User: Which surface of ribose 1,5-bisphosphate phosphokinase from Aestuariispira does this 65-residue minibinder cover?

Target: MTQQQEGTLVLVVGPSGSGKDSLIRAVRERLAGDSRFHFAKRVITRAEHDGIEDHIHTTMDGFQLSEEGNAFLLHWHAHGHAYGIPGHIRHVLEMGQHVIVNVSRGVIEQAMAQYGHVRVIAVQASLETAFKRLKERGRESEEEIAQRLKRYDFPIPAIANVFQVDNDGSFDDAVTCFTEFLFELA

Starting binder: MRLTPEELYELLAPHVPPEERPYLRSFIRSHGGPVYDRRIVLAAAVLFAHGDPEPVREALRRRRR

Predicted structure:
């Protein structure tokens, strides 16, 4: 009889302007070649954008095909678009790899119901930093940004095992903090 | 139409970048067997063939002949 320690499903969450996607990219680059960690791609229906996230783009019709085929571990809708985590990620976890993936906080409870080793990384930034980052993107007026940040509270279910990463100061420190957390999962 | 795990791999692999083919193997294992229907095949095409199921859909049509 063979027993293997299963990997941890690491859900990365955080509000707009927290710098979550840039942080994940930098951590992935730092961990390149380390077979303990797998950075999952999301399936996303939103039109292709800046390329920071390495994801699978599809149409809403393509997304529906994968839904009907029961191909997602997790899926959700946000802001008129659909998002999914491929179902084969369960097998990656069962083989002992830790999986890191960007998700909506809204799927944390669903993920915990489906898999026993879930951790949550909450990427935090101050309201001031979030405002600055959204302004630097240049897509919105200051008034529009202020409206988006009016409820910059990001509650996470109390049952979740959460690790906070402060991305309000040095970006390199945030990358190190995130990376050291992942090494503790070893 | 129903495919075995190996038939599913053979159908999809030409559309999958070589570096991603191990993940296709993991997908097949995760979705059970011993046979897979058209819905699973097209779902996998979206995940593994650049988000576009059409080349795989066409290959399925040719297999029915």
């Amino acid at each position: 009889m063979t027993q293997q320690q299963e990997g941890t499903l690491v859900l990365v969450v955080g509000p707009s302007g927290s710098g979550k996607d840039s942080l994940i990219r930098a951590v992935r680059e730092r961990l390149a070649g380390d077979s303990r960690f797998h950075f999952a791609k999301r399936v996303i229906t939103r039109a292709e954008h800046d390329g920071i996230e390495d994801h699978i783009h599809t149409t809403m019709d393509g997304f529906q095909l994968s839904e009907e085929g029961n191909a997602f571990l997790l899926h959700w809708h946000a802001h008129g678009h659909a998002y999914g985590i491929p179902g084969h990620i369960r097998h990656v976890l069962e083989m002992g790899q830790h999986v890191i993936v960007n998700v909506s906080r809204g799927v944390i409870e669903q993920a915990m119901a489906q898999y026993g080793h879930v951790r949550v990384i909450a990427v935090q930034a101050s309201l001031e930093t979030a405002f600055k980052r959204l302004k630097e993107r240049g897509r919105e007026s200051e008034e529009e940004i202020a409206q988006r940040l009016k409820r910059y509270d990001f509650p996470i279910p109390a049952i979740a095992n959460v690790f906070q990463v402060d991305n309000d100061g040095s970006f390199d420190d945030a990358v190190t903090c995130f990376t050291e957390f992942l090494f503790e999962l070893a | 139409m129903r495919l075995t795990p190996e038939e599913l791999y053979e159908l999809l692999a030409p559309h999958v970048p070589p570096e991603e083919r191990p993940y296709l193997r993991s997908f097949i294992r995760s979705h059970g067997g011993p046979v897979y229907d058209r819905r699973i095949v097209l779902a996998a095409a979206v995940l593994f063939a650049h988000g576009d199921p059409e080349p795989v859909r066409e290959a399925l049509r040719r297999r029915r002949r």

Reply: The modelled site spans helical stretches of the target, nearby loops and a bit of strand, although the starting binder has no reliable placement. All structures and binding effects here are inferred by computation, not observed. Each trial modifies the best design so far, called the incumbent.

User: The first trial is P17E+I40D, in a binder loop and helix 3, with no established contacts to lose. Should I expect it to boost binding?

Reply: Yes, a boost is predicted, and this becomes the incumbent. The binder now settles on the target, yet neither E17 nor D40 touches it steadily, so direct contacts do not explain the gain.

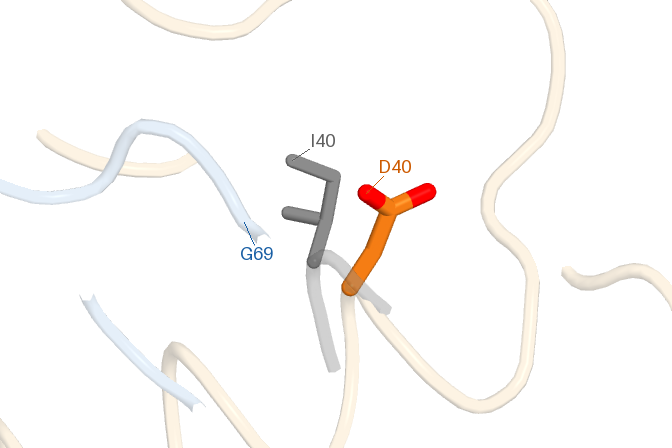
Binder substitution I40D is shown near target G69, with the old side chain gray, the new one orange and the target blue. Here and below, any dashes link polar atoms that lie close in one sampled model; the text counts only contacts that most of the models share.

User: Binder Y23, in helix 2, hydrogen-bonds to target H38 and rests against H38 and H88, while L42, in helix 3, meets target L65. Suppose Y23L+L42S is introduced. What happens?

Reply: Predicted binding weakens sharply, and the incumbent stays. The binder loses its defined position. Leucine lacks tyrosine's ring and hydroxyl, and serine offers little to a hydrophobic neighbour, so either substitution could be responsible.

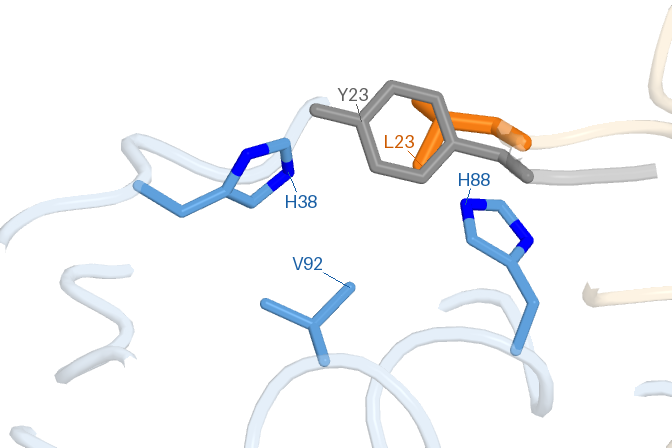
Binder Y23L is shown with target H38, H88 and V92.

User: Binder F27, in helix 2, lies against target A71 and H88, and R39, in helix 3, against target E68 and G69. Should F27I+R39E be avoided?

Reply: Yes, computed binding drops steeply, so the pair is discarded. No dependable complex emerges. Isoleucine may not replace the flat ring, and glutamate may be repelled by target E68.

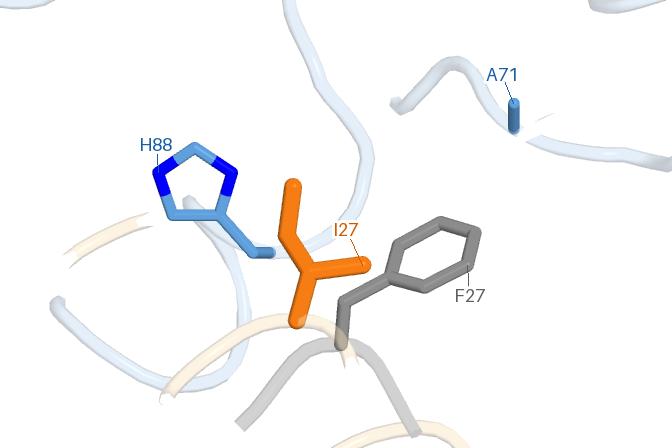
Binder F27I appears beside target A71 and H88.

User: Should I expect a boost from F27Y+V46I? It alters the same ring, plus binder V46, which sits in helix 3 among target T58, G62, L65 and S66.

Reply: No, expect a large decline, leaving the incumbent in place. The binder's placement becomes uncertain. An added hydroxyl and an added methyl are small changes, suggesting that at least one site has little spare room.

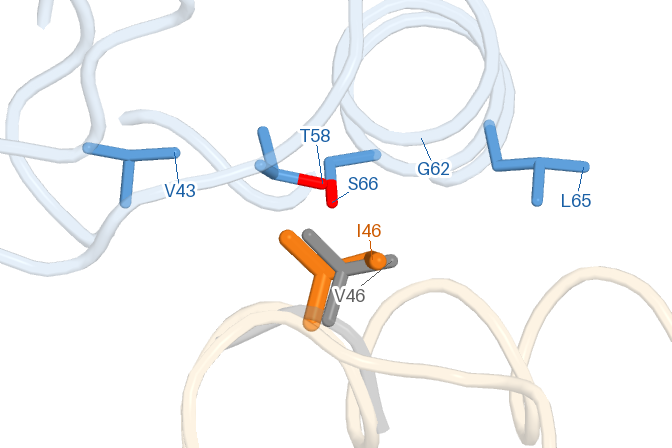
Binder V46I is drawn among target V43, T58, G62, L65 and S66.

User: Binder H31, in helix 2, hydrogen-bonds to the target's N70 backbone and touches A71. Binder loop residue H50 grazes target I56 and H57. What happens with H31R+H50N?

Reply: Probably little change in predicted binding, so neither is kept. R31 bonds to the backbone of target G69 and N70 but gives up A71, perhaps an even trade. N50 remains as marginal as the histidine.

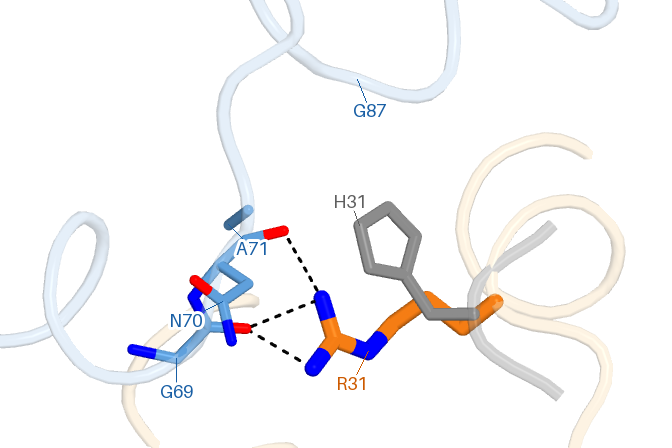
Binder H31R is shown with target G69, N70, A71 and G87.

User: Binder S26, in helix 2, contacts target H88 and H91. Should S26R be avoided?

Reply: On this incumbent, yes: modelled binding falls greatly, and serine stays. No clear binding mode remains. The long, charged arginine may be hard to accommodate among its present neighbours.

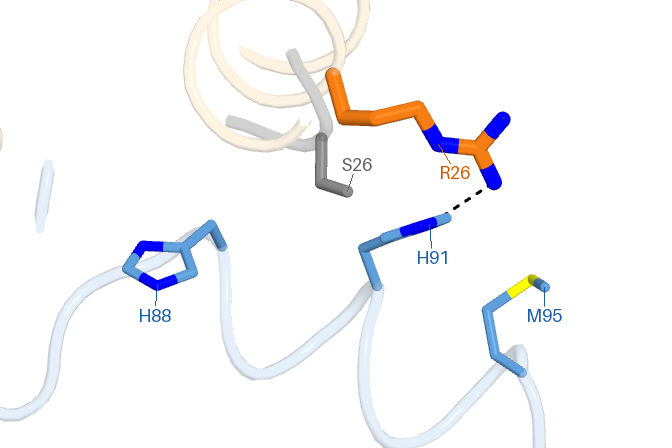
Binder S26R appears with target H88, H91 and M95.

User: Binder L42 touches target L65, V46 nestles by target G62, and loop residue G51 hydrogen-bonds through its backbone to target T58. Should I expect L42I+V46I+G51S to help?

Reply: No, expect much weaker binding; the incumbent stands. The binder has no settled orientation. V46I recurs in a large loss, but is not isolated, and replacing glycine could also strain the loop.

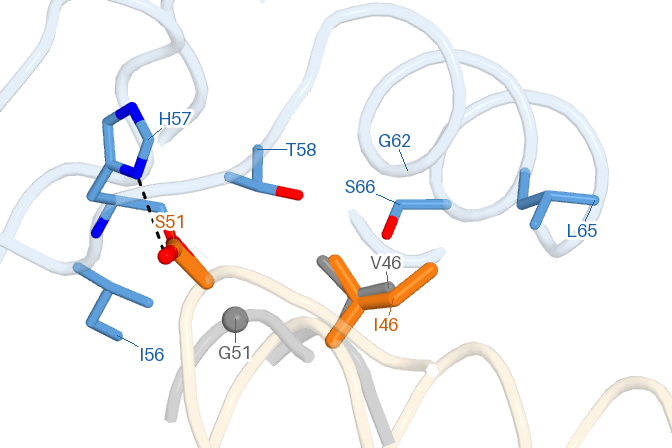
Binder V46I+G51S is shown with target I56, H57, T58, G62, L65 and S66.

User: Suppose G51Y alone replaces that glycine bonded to target T58. What happens?

Reply: Binding is predicted to weaken severely, so glycine is retained. The complex is no longer well defined. Glycine permits tight approaches and unusual backbone angles, and the bond to target T58 may need either.

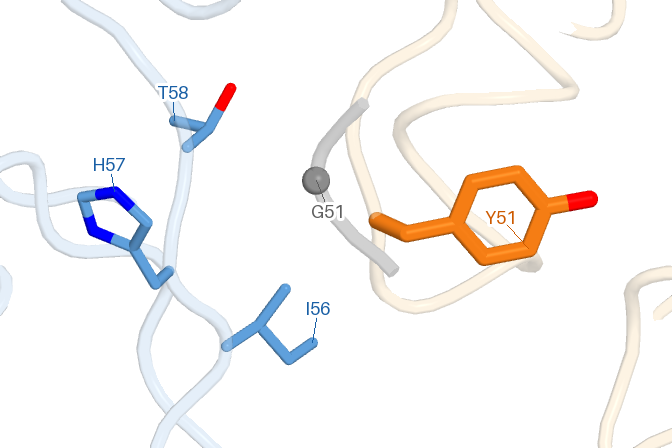
Binder G51Y is drawn beside target I56, H57 and T58.

User: In binder helix 2, P22 has no lasting contact, Y23 meets target H38 and H88, and S30 brushes target H91. Should P22F+Y23W+S30G be avoided?

Reply: No, it boosts predicted binding and becomes the incumbent. F22 reaches target M95. W23 loses the hydrogen bond but covers target H38, H88, V92 and M95, while G30 makes no steady contact. Elsewhere, binder H31 gains packing against target N70, and binder R29 and L47 lose theirs against target H91 and F72, respectively. Burying the hydrophobic valine and methionine plausibly helps, though no single substitution can take the credit.

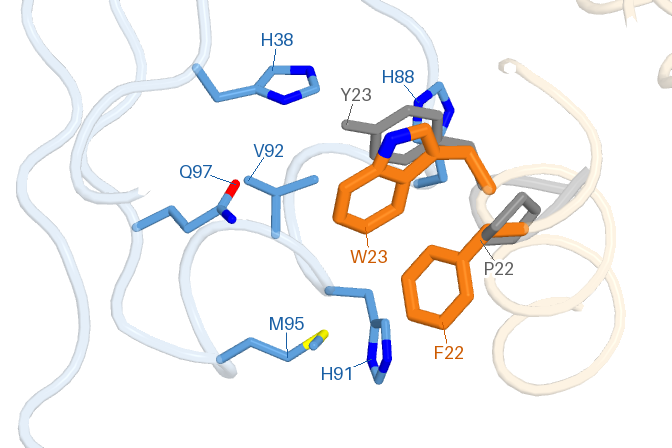
Binder P22F+Y23W is shown with target H38, H88, H91, V92, M95 and Q97.

User: Binder E20, in helix 2, skims target K41, and V46 still sits against target T58, G62, L65 and S66. Should I expect a boost from E20Q+V46K?

Reply: No, expect a steep decline, and neither carries forward. The binder finds no convincing placement. A likely cause is forcing a long, charged lysine into a space that suits compact valine.

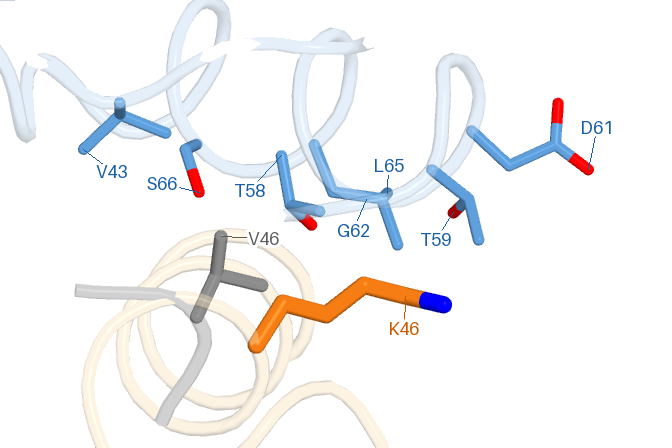
Binder V46K appears among target residues including T58, D61, G62, L65 and S66.

User: Suppose E20W+W23L+R29L is introduced into helix 2. Binder E20 grazes target K41, W23 spans target H38, H88, V92 and M95, and R29 hydrogen-bonds to target H91. What happens?

Reply: Computed binding weakens greatly, so the incumbent holds. No reliable interface remains. Leucine at binder position 23 again accompanies a collapse, consistent with a need for a broad ring, although the other substitutions may contribute.

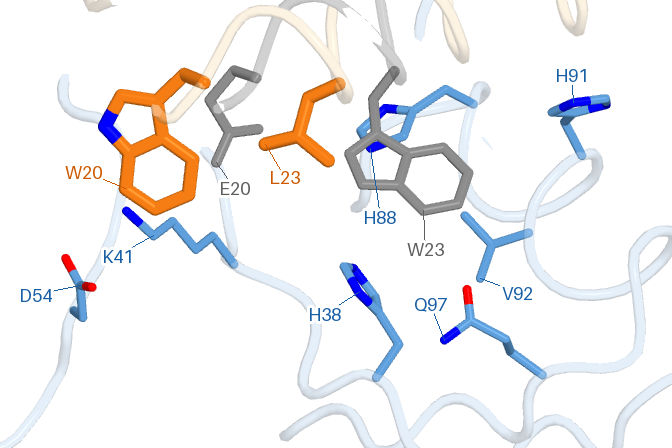
Binder E20W+W23L is drawn with target residues including H38, K41, H88 and V92.

User: Binder H31 now bonds to the target's G69 backbone and leans on N70, while binder loop residue G33 has no steady partner. Should H31R+G33L be avoided?

Reply: No, predicted binding improves, and both join the incumbent. R31 keeps the bond to target G69, and L33 makes no lasting contact. Since H31R is neutral in its earlier pairing, leucine may be steadying the loop, but the contacts leave the gain unexplained.

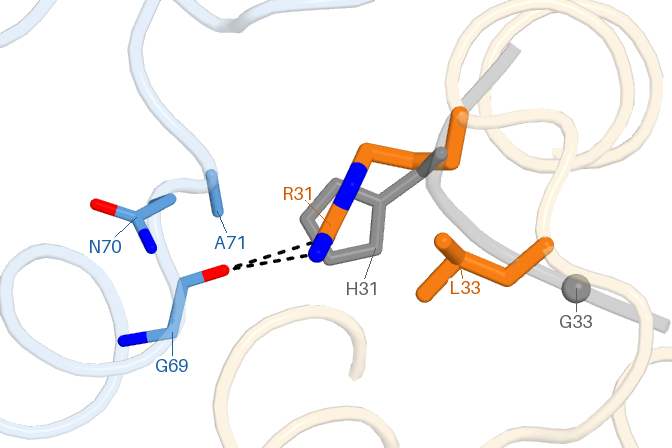
Binder H31R+G33L is shown near target G69, N70 and A71.

User: Binder S26 now touches target H91, and V41, in helix 3, has no steady target contact. Should I expect S26R+V41A to boost binding?

Reply: Yes, a boost is predicted, giving a new incumbent. R26 lies along target H91 and M95, while A41 stays off the interface. Binder W23 trades target H38 for H91, and R31 adds a bond to the target's N70 backbone. Binder R39 and A43 lose packing against target E68 and S66, respectively. Given the earlier loss with S26R alone, context seems decisive: the aromatics now nearby, or V41A, may let arginine fit.

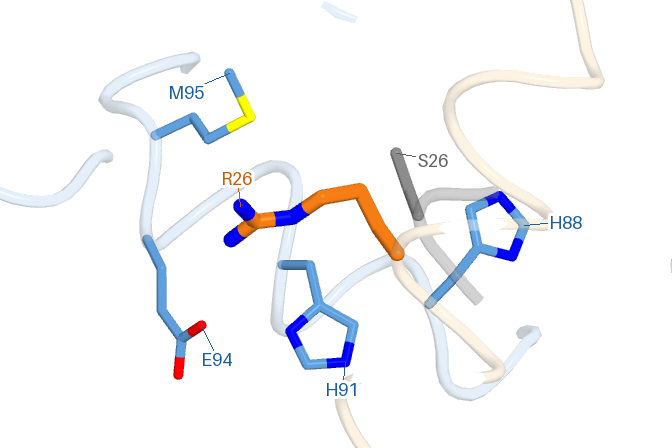
Binder S26R appears beside target H88, H91, E94 and M95.

User: Binder R31 bonds to the backbone of target G69 and N70, and R57, in helix 4, just reaches target L65. Suppose R31L+R57K is introduced. What happens?

Reply: Modelled binding falls sharply, and the pair is dropped. The binder's position becomes unresolved. Leucine's side chain cannot donate hydrogen bonds, a likelier cause than the conservative swap at a marginal contact.

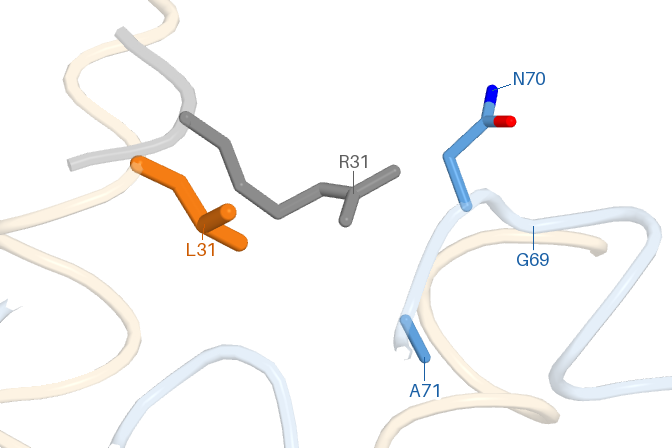
Binder R31L is drawn with target G69, N70 and A71.

User: Binder W23 covers target H88, H91, V92 and M95, and L47, in helix 3, meets target A71, F72 and P86. Should W23Y+L47F be avoided?

Reply: Yes, predicted binding drops greatly, so the incumbent remains. The binder still docks, but Y23 loses target H91 and M95 while picking up H38. F47 keeps leucine's partners and adds target V43 and S66, and binder A43 also regains S66. Meanwhile, binder R26 loses target H91, F27 loses target G87, and R31 loses its bond to target N70. The smaller ring at 23, the bulkier one at 47, or both may unseat helix 2.

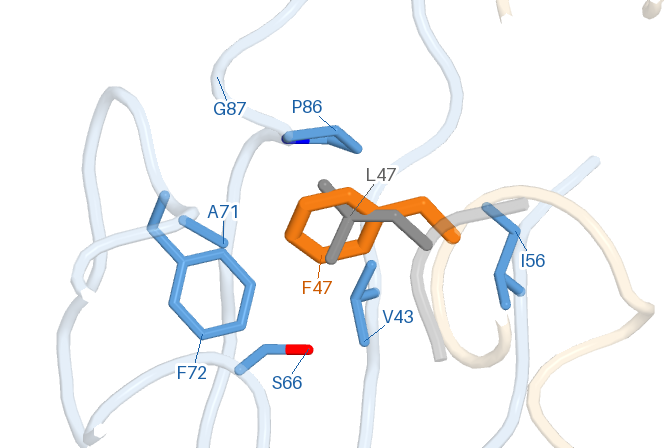
Binder L47F is shown among target residues including V43, S66, A71, F72 and P86.

User: Binder R26 rests on target H91 and M95, and P53, in helix 4, on target L65. Should I expect R26Y+P53V to help?

Reply: No, expect a large decline; neither is adopted. No trustworthy complex forms. A rigid tyrosine may fit poorly where arginine can bend, or losing proline may disturb the start of helix 4.

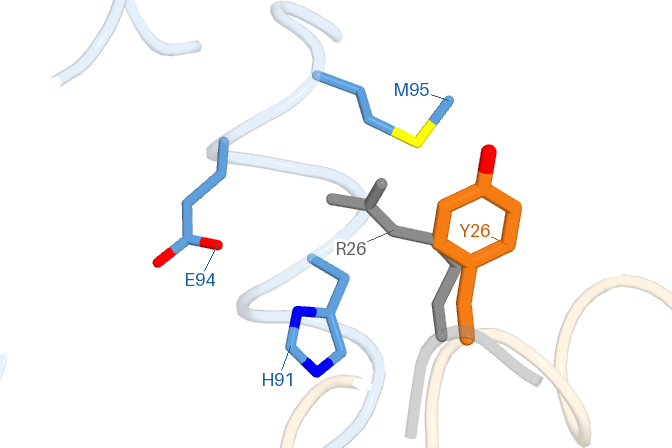
Binder R26Y appears with target H91, E94 and M95.

User: Binder A44, in helix 3, has no steady target contact. Suppose A44I is introduced. What happens?

Reply: Binding is expected to improve, and this becomes the incumbent. I44 makes no steady target contact either, and binder R26 loses target H91, so the interface offers no explanation. Isoleucine may improve packing within the binder.

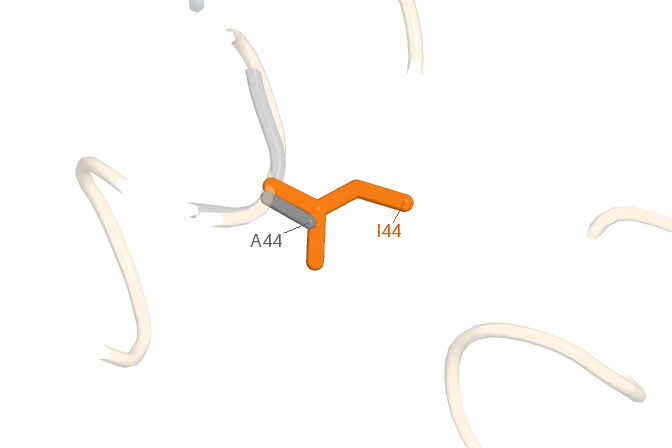
Binder A44I is shown with no target residue close enough to draw.

User: Which design is best overall?

Reply: The incumbent carrying P17E+P22F+Y23W+S26R+S30G+H31R+G33L+I40D+V41A+A44I. It has a confidently modelled interface and is predicted to bind far better than the start.

Its sequence is: MRLTPEELYELLAPHVEPEERFWLRRFIRGRGLPVYDRRDALAIAVLFAHGDPEPVREALRRRRR

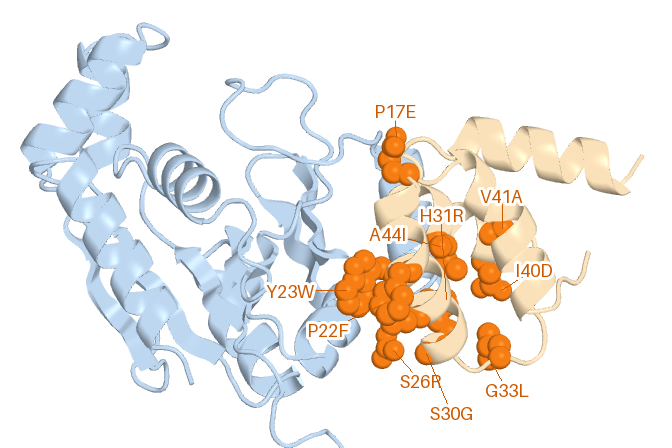
The final complex shows the target in pale blue and the binder in pale orange, with side chains that differ from the start as orange spheres.

User: What does this target want from a binder?

Reply: On binder helix 2, the predictions favor aromatics: tryptophan at 23 over target H88, H91, V92 and M95, phenylalanine at 22 on target M95, and phenylalanine at 27 against target A71, G87 and H88. Binder position 31 suits a hydrogen-bond donor for the target's G69 backbone, while arginine at 26 is favored only in suitable surroundings.

On helix 3 and beyond, they favor a close fit: binder V46 against target T58, G62 and S66, L47 against target A71, F72 and P86, F48 on target H88, and P53 on target L65. The backbones of binder A43 and G51 bond to target S66 and T58, respectively. Positions off the interface, such as binder 44, matter too.

They disfavor replacing binder G51 and, on the evidence of combined substitutions, shrinking W23, altering F27, enlarging or charging V46, and removing the donor at 31.